A minibinder against a bacterial (R)-specific enoyl-CoA hydratase

The surface that this binder covered on its target, a bacterial (R)-specific enoyl-CoA hydratase, was centred on an exposed β-strand, flanked by loops, short stretches of helix and a neighbouring strand.

The target sequence: MTTGYTLEALSIDQTATYIKTVTQEDVQSFAHITGDTNPVHLDADFAATTSFGKPIAHGMLSAGFISAAIGTKLPGSGCIYLEQNLKFRAPVYIGQDVITTITVVEINERRRRVTLKTACECDGKVVVSGEAIVMIPAAS

The 69-residue starting binder: GRRIEYRAPNGYRVILELNRDENGNYSAAVVYLLEDEEIRERHRRDPAFRERIRAAEQAMIALALELRR

A model of the two together, with the target as the first chain:
């Protein structure tokens, strides 16, 4: 069964895009499985007291969309996730479409590593930016 | 799920995958495939080729957003 890309099938500037509408169910599920029950994500009355005004999605939920794009699209299953840096640039509100773009920016053939630019956007505005390094084992 | 594919005359493919779960929650992905070494080599060398593929990707992303209703 074919899984993800081999290192040799990748090309610099190659991209993949993952689009996910964020729902209240997603935020509640993320809170339950991670334990991140910060009321800014879950409690409308609490969020109204903040500069956000209403509940915001967890920044790490958006990072989860980066992980989904990498692990299922580019390079896809079989890669080993080594490193991820993240900057959280703007809030994500329930109901928004988060558009995640993965871009191949460097391929190290000897180490079998791929450096990926990773970004999430809402309404044309970057909400999360960063970079990942993955390793792609040799196919057998 | 639904899958829409554009096949370019020059041998790349752009694929839109659409998913909606039982609660109607929407997701989609846009990928392109460079399955031929000749096409991968052109992709490496030719910025205009990369820009054409990027334009096709953007069209599929726009379609994904239109279809999320």

The binder laid its third strand alongside target residues Thr17 to Thr21, while its two helices reached over the adjoining surface. All structures and binding effects here were computed rather than measured, and may be mistaken. Each candidate was made by mutating the best design so far and was compared with it.

1. Ala28Arg/Ile61Leu. Binder Ala28 shared a backbone hydrogen bond with target Ile19, and Ile61, in the second helix, rested on target Thr17. The pair was predicted to be severely damaging and was dropped. No reliable bound arrangement emerged. A long arginine may have crowded the paired strands, but leucine's different branching could also have been responsible.

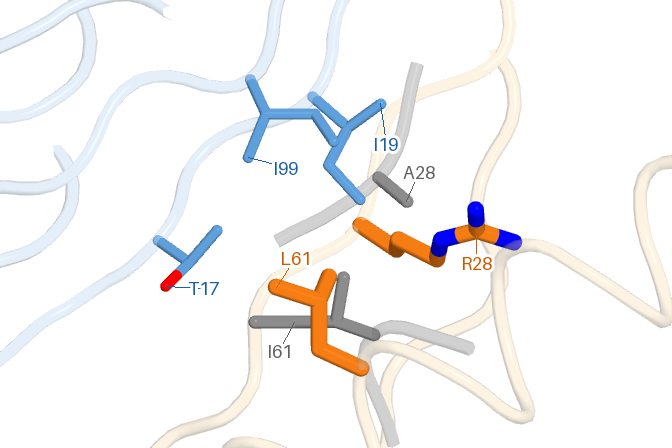
Ala28Arg/Ile61Leu near target Thr17, Ile19 and Ile99, with old side chains gray, new ones orange and target residues blue. Here and below, any dashes link polar atoms that lie close in one sampled model; some don't hold up in repeat predictions, and the text doesn't count them.

2. Arg50Asn/Ile61Leu. In the binder's second helix, Arg50 formed a salt bridge with target Asp13, and Ile61 touched target Thr17. This candidate underperformed badly in silico. Again, the binder could not be placed with confidence. A short, neutral asparagine cannot make a salt bridge, though the recurrence of Leu61 made it a suspect too.

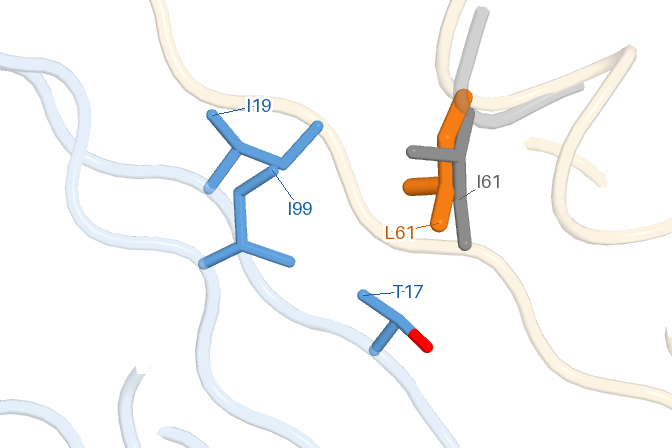
Ile61Leu beside target Thr17, Ile19 and Ile99.

3. Asn23Arg. From a binder loop, Asn23 only grazed target Glu25. The mutation was predicted to be neutral and was not kept. Arginine lay against Glu25 and formed a salt bridge, but exposed charge pairs compete with water, which may explain the lack of gain.

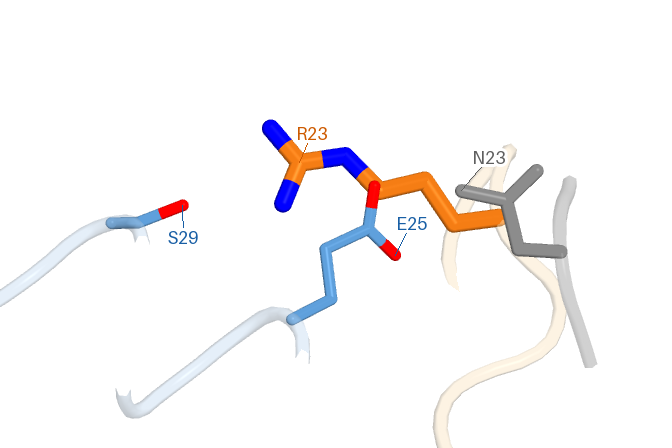
Asn23Arg with target Glu25 and Ser29.

4. Tyr32Phe. On the binder's third strand, Tyr32 made a backbone hydrogen bond to target Tyr5, hydrogen-bonded to the backbone of target Asp13 and Thr15, and leaned on Gln14 and Thr15. The candidate underperformed in silico. Phenylalanine kept only the Tyr5 bond, although binder Leu34 now met target Gln14 and binder Glu57 bonded to target Thr17. The missing hydroxyl had probably anchored the ring.

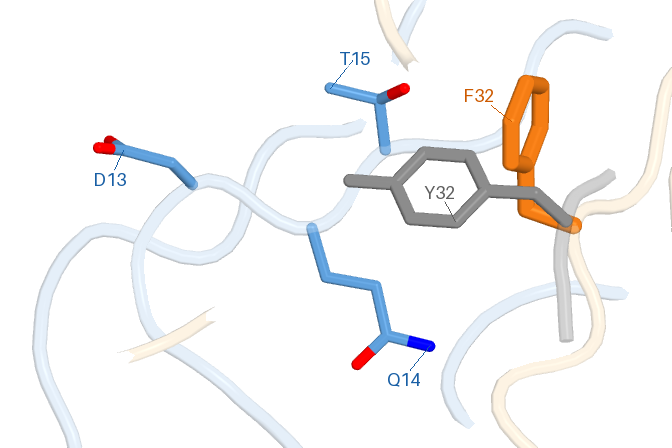
Tyr32Phe beside target Asp13, Gln14 and Thr15.

5. Ala29Pro. Binder Ala29, within the pairing strand, sat against target Lys73. The prediction was strongly deleterious. Proline touched both Lys73 and Tyr18 of the target, and binder Asn25 gained a hydrogen bond to target Thr23. However, proline lacks an amide hydrogen and constrains the backbone, so it probably disturbed the binder's sheet despite the added contacts.

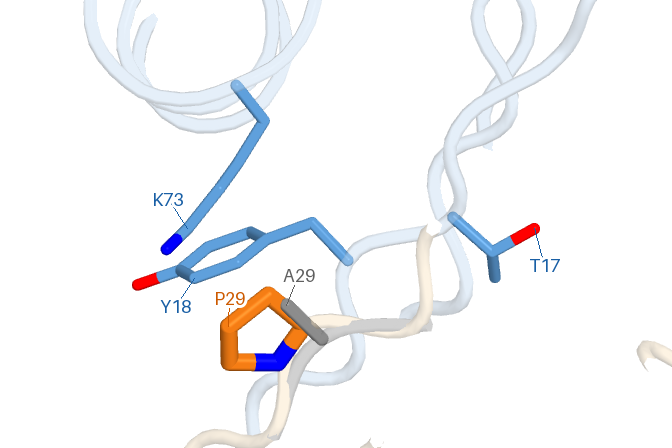
Ala29Pro among target Thr17, Tyr18 and Lys73.

6. Tyr26Phe. Binder Tyr26 paired through its backbone with target Thr21. This mutation was predicted to be beneficial, and the candidate became the best design so far. Phenylalanine preserved that bond, while binder Leu65 lost touch with target Ile99. The contacts did not explain the gain; perhaps a wholly nonpolar ring suited the space near target Ile19.

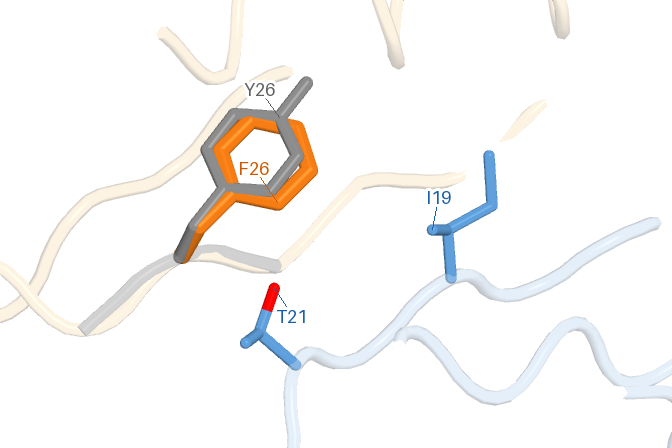
Tyr26Phe near target Ile19 and Thr21.

7. Arg44His. Arg44, in the binder's first helix, just brushed target Ser11. Histidine was predicted to be tolerated, without advantage, and was not adopted. It made only glancing contact with target Ser11 and Ile12, while binder Tyr32, Arg40 and His43 gained hydrogen bonds to the target. Position 44 seemed too peripheral to matter much.

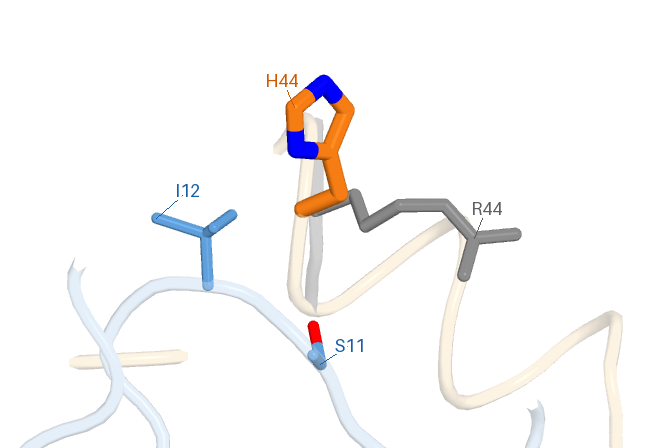
Arg44His next to target Ser11 and Ile12.

8. Phe26Tyr/Ala28Gly. Binder Phe26 and Ala28 made backbone hydrogen bonds with target Thr21 and Ile19, respectively, and Ala28 also nestled against Ile19. The candidate underperformed by a wide margin in silico. Both bonds disappeared: tyrosine merely rested on Thr21, and glycine hardly reached the target strand. Since tyrosine had paired normally in the starting design, flexible glycine was the likelier cause, although it was not tested alone.

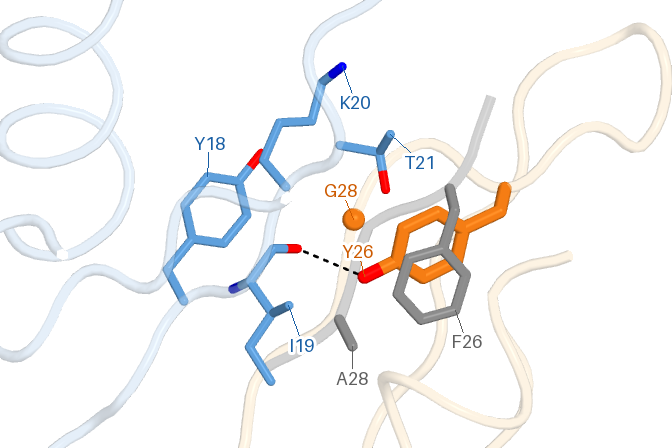
Phe26Tyr/Ala28Gly along target Tyr18, Ile19, Lys20 and Thr21.

9. Tyr32Phe. This mutation was now made with Phe26 present, where binder Tyr32 still engaged target Tyr5, Asp13, Gln14 and Thr15. It was predicted to be highly damaging. Only the backbone bond to Tyr5 survived, and binder His43 no longer pressed on target Ser11. Losses in both backgrounds strengthened the case that the hydroxyl held this region together.

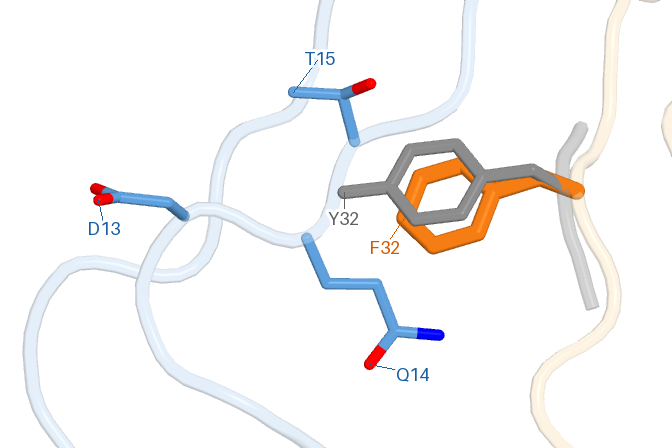
Tyr32Phe with target Asp13, Gln14 and Thr15.

10. Arg50Lys. Binder Arg50 lay against target Asp13 and paired with its charge. The predicted effect was neutral, and arginine stayed. Lysine maintained both the packing and the salt bridge, though binder Ala28 lost its packing against target Ile19. Either long, positive side chain apparently served here.

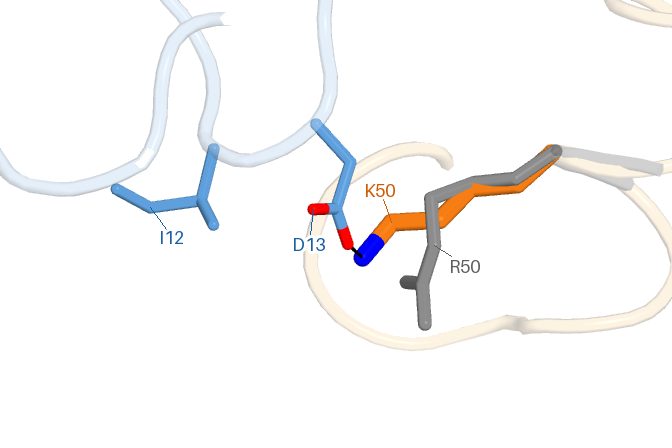
Arg50Lys near target Ile12 and Asp13.

11. Arg68Lys. At the end of the binder's second helix, Arg68 rested on target Asp97 and formed a salt bridge with it. This candidate performed about equally in silico and was not carried forward. Lysine kept those interactions and added a hydrogen bond to target Thr21, suggesting that the conserved charge counted for more than the extra bond.

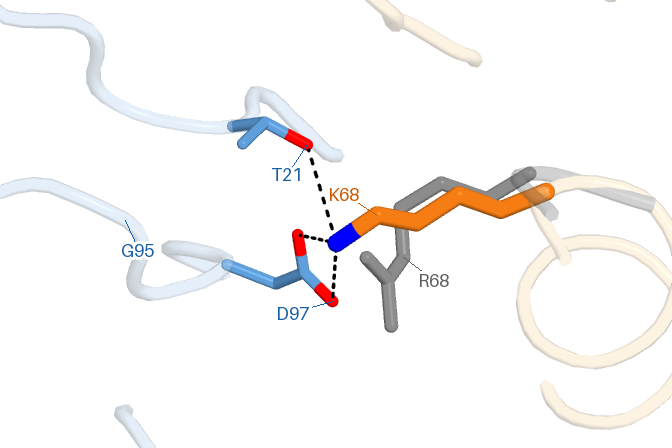
Arg68Lys among target Thr21, Gly95 and Asp97.

12. Leu34Phe/Ile61Ser. Binder Leu34 skimmed target Ser11 and Gln14, while Ile61 covered target Thr17. Together, the mutations were predicted to be strongly deleterious. Phenylalanine remained marginal, serine scarcely reached target Thr17 and Ile19, and binder Ala28 lost its packing on Ile19. Binder Glu57 gained a hydrogen bond to Thr17. Losing nonpolar bulk at position 61 plausibly loosened the interface, though Phe34 could not be excluded.

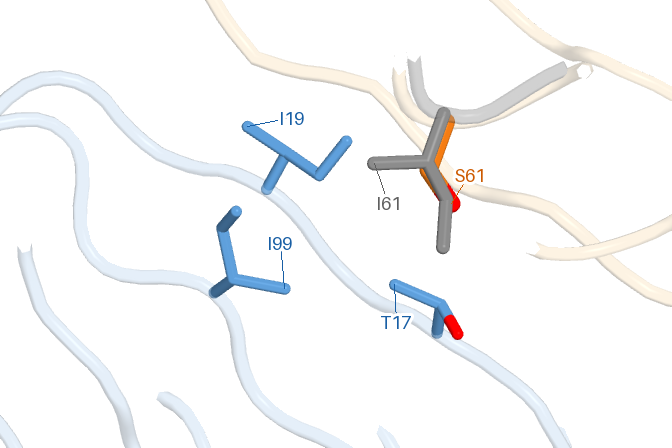
Ile61Ser facing target Thr17, Ile19 and Ile99.

13. Arg50Phe. Binder Arg50 supplied the salt bridge to target Asp13. With phenylalanine, the design underperformed in silico. The ring lay on target Asp13 and Gln14, and binder Arg54 bonded to the Asp13 backbone, but the salt bridge vanished, as did the hydrogen bond from binder His43 to target Ser11. Alongside the lysine result, this suggested that packing could not replace positive charge.

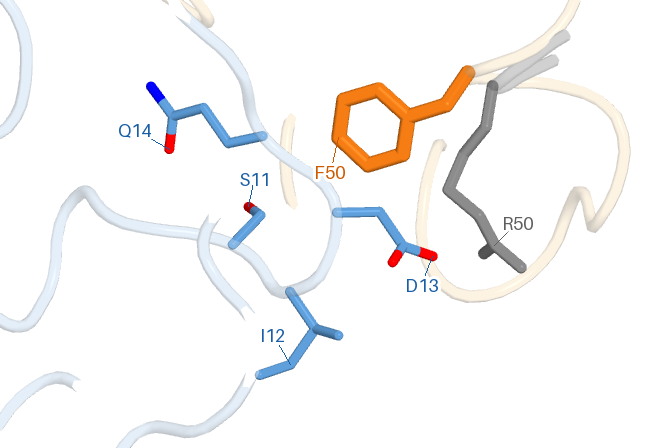
Arg50Phe beside target Ser11, Ile12, Asp13 and Gln14.

14. Ala28Ser/Glu35Asp. Binder Ala28 both bonded to and touched target Ile19, whereas Glu35, in a loop, had no lasting target contact. The prediction was severely damaging. Serine kept the backbone bond but lost the packing, aspartate stayed clear of the target, and binder Asn23 and Asn25 lost their hydrogen bonds to target Glu25. A hydroxyl may have been ill-suited beside the nonpolar Ile19, but Asp35 could also have affected the binder's fold.

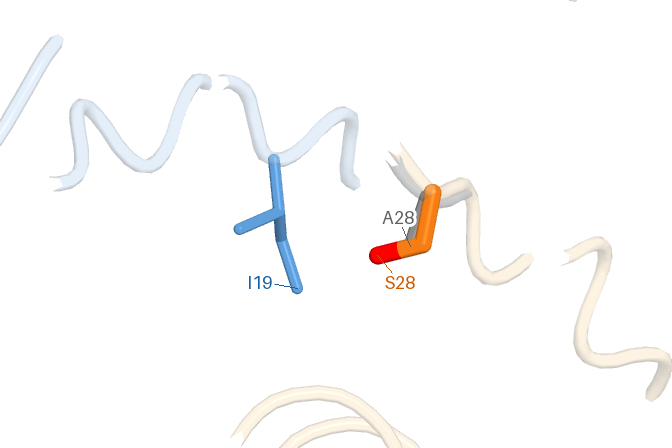
Ala28Ser against target Ile19.

15. Phe26Ile/Glu57Gln. Binder Phe26 paired with the backbone of target Thr21, and Glu57, in the second helix, hydrogen-bonded to target Thr15. This candidate underperformed markedly in silico. Glutamine kept its bond, but isoleucine made no persistent target contact. Binder Asn25 lost its bond to target Glu25 and binder Arg68 its packing on target Asp97, while binder Val31 and Leu65 met target Ala16 and Ile19, respectively. The pattern hinted that this end of the strand needed an aromatic ring, without isolating that cause.

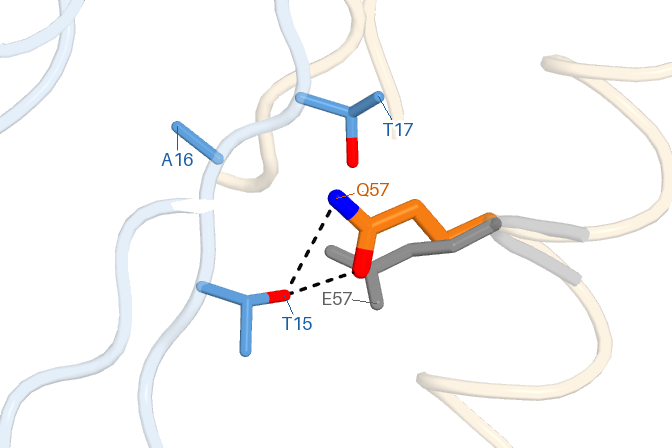
Glu57Gln alongside target Thr15, Ala16 and Thr17.

16. Asn23Arg/Leu33Phe. Binder Asn23 now hydrogen-bonded to target Glu25, and Leu33, on the third strand, made only slight contact with target Tyr5. The combination was predicted to be advantageous and became the best design so far. Arginine formed a salt bridge with Glu25, and phenylalanine settled against Tyr5. Binder Tyr32 and Arg40 gained hydrogen bonds to target Gln14 and Glu8, while binder Asn25 left target Thr23. Because Asn23Arg alone had been neutral, the aromatic contact was an attractive explanation, but that earlier background differed and Phe33 was never tested alone.

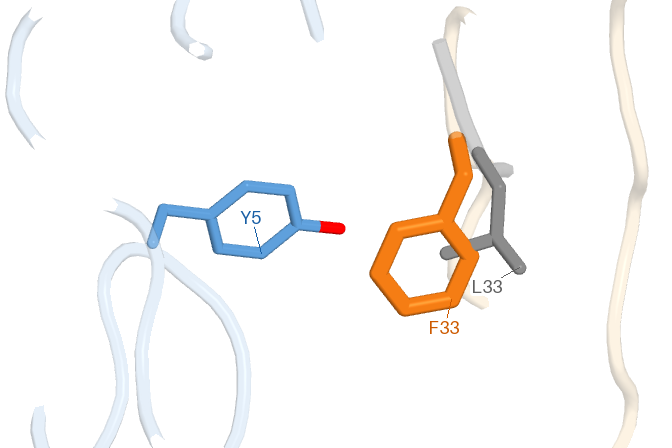
Leu33Phe next to target Tyr5.

The best design overall carried Asn23Arg/Tyr26Phe/Leu33Phe. It outperformed the starting design in silico, and its interface was modelled with confidence.

The final binder: GRRIEYRAPNGYRVILELNRDERGNFSAAVVYFLEDEEIRERHRRDPAFRERIRAAEQAMIALALELRR

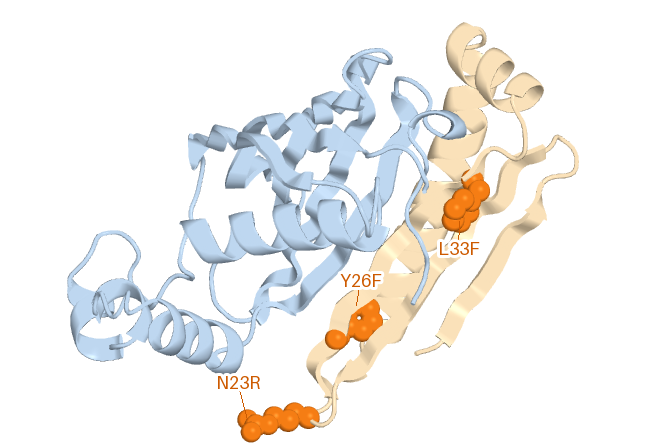
The final complex, with the target pale blue, the binder pale orange and the side chains that differ from the start as orange spheres.

For this target, the predictions favored an intact strand, with binder positions 26, 28 and 30 pairing through their backbones with target Thr21, Ile19 and Thr17. They preferred phenylalanine at 26, small nonpolar alanine at 28, and tyrosine at 32, whose hydroxyl could reach the target backbone. Isoleucine at 61 remained the best-supported cover for target Thr17.

Around that strand, the predictions favored a long, positive side chain at binder position 50 for target Asp13, and accepted either arginine or lysine at 68 for target Asp97. Phe33 against target Tyr5 and Arg23 against target Glu25 were favored as a pair. Binder Glu17, Ala29 and Val31 around target Lys73, and His43 at target Ser11, also contributed contacts, though only position 29 was varied.

The clearest predicted liabilities were proline at 29, loss of the hydroxyl at 32, and an aromatic ring in place of the charge at 50. Replacing Ala28 or Ile61, or putting isoleucine at 26, also looked risky, although that evidence came only from paired mutations.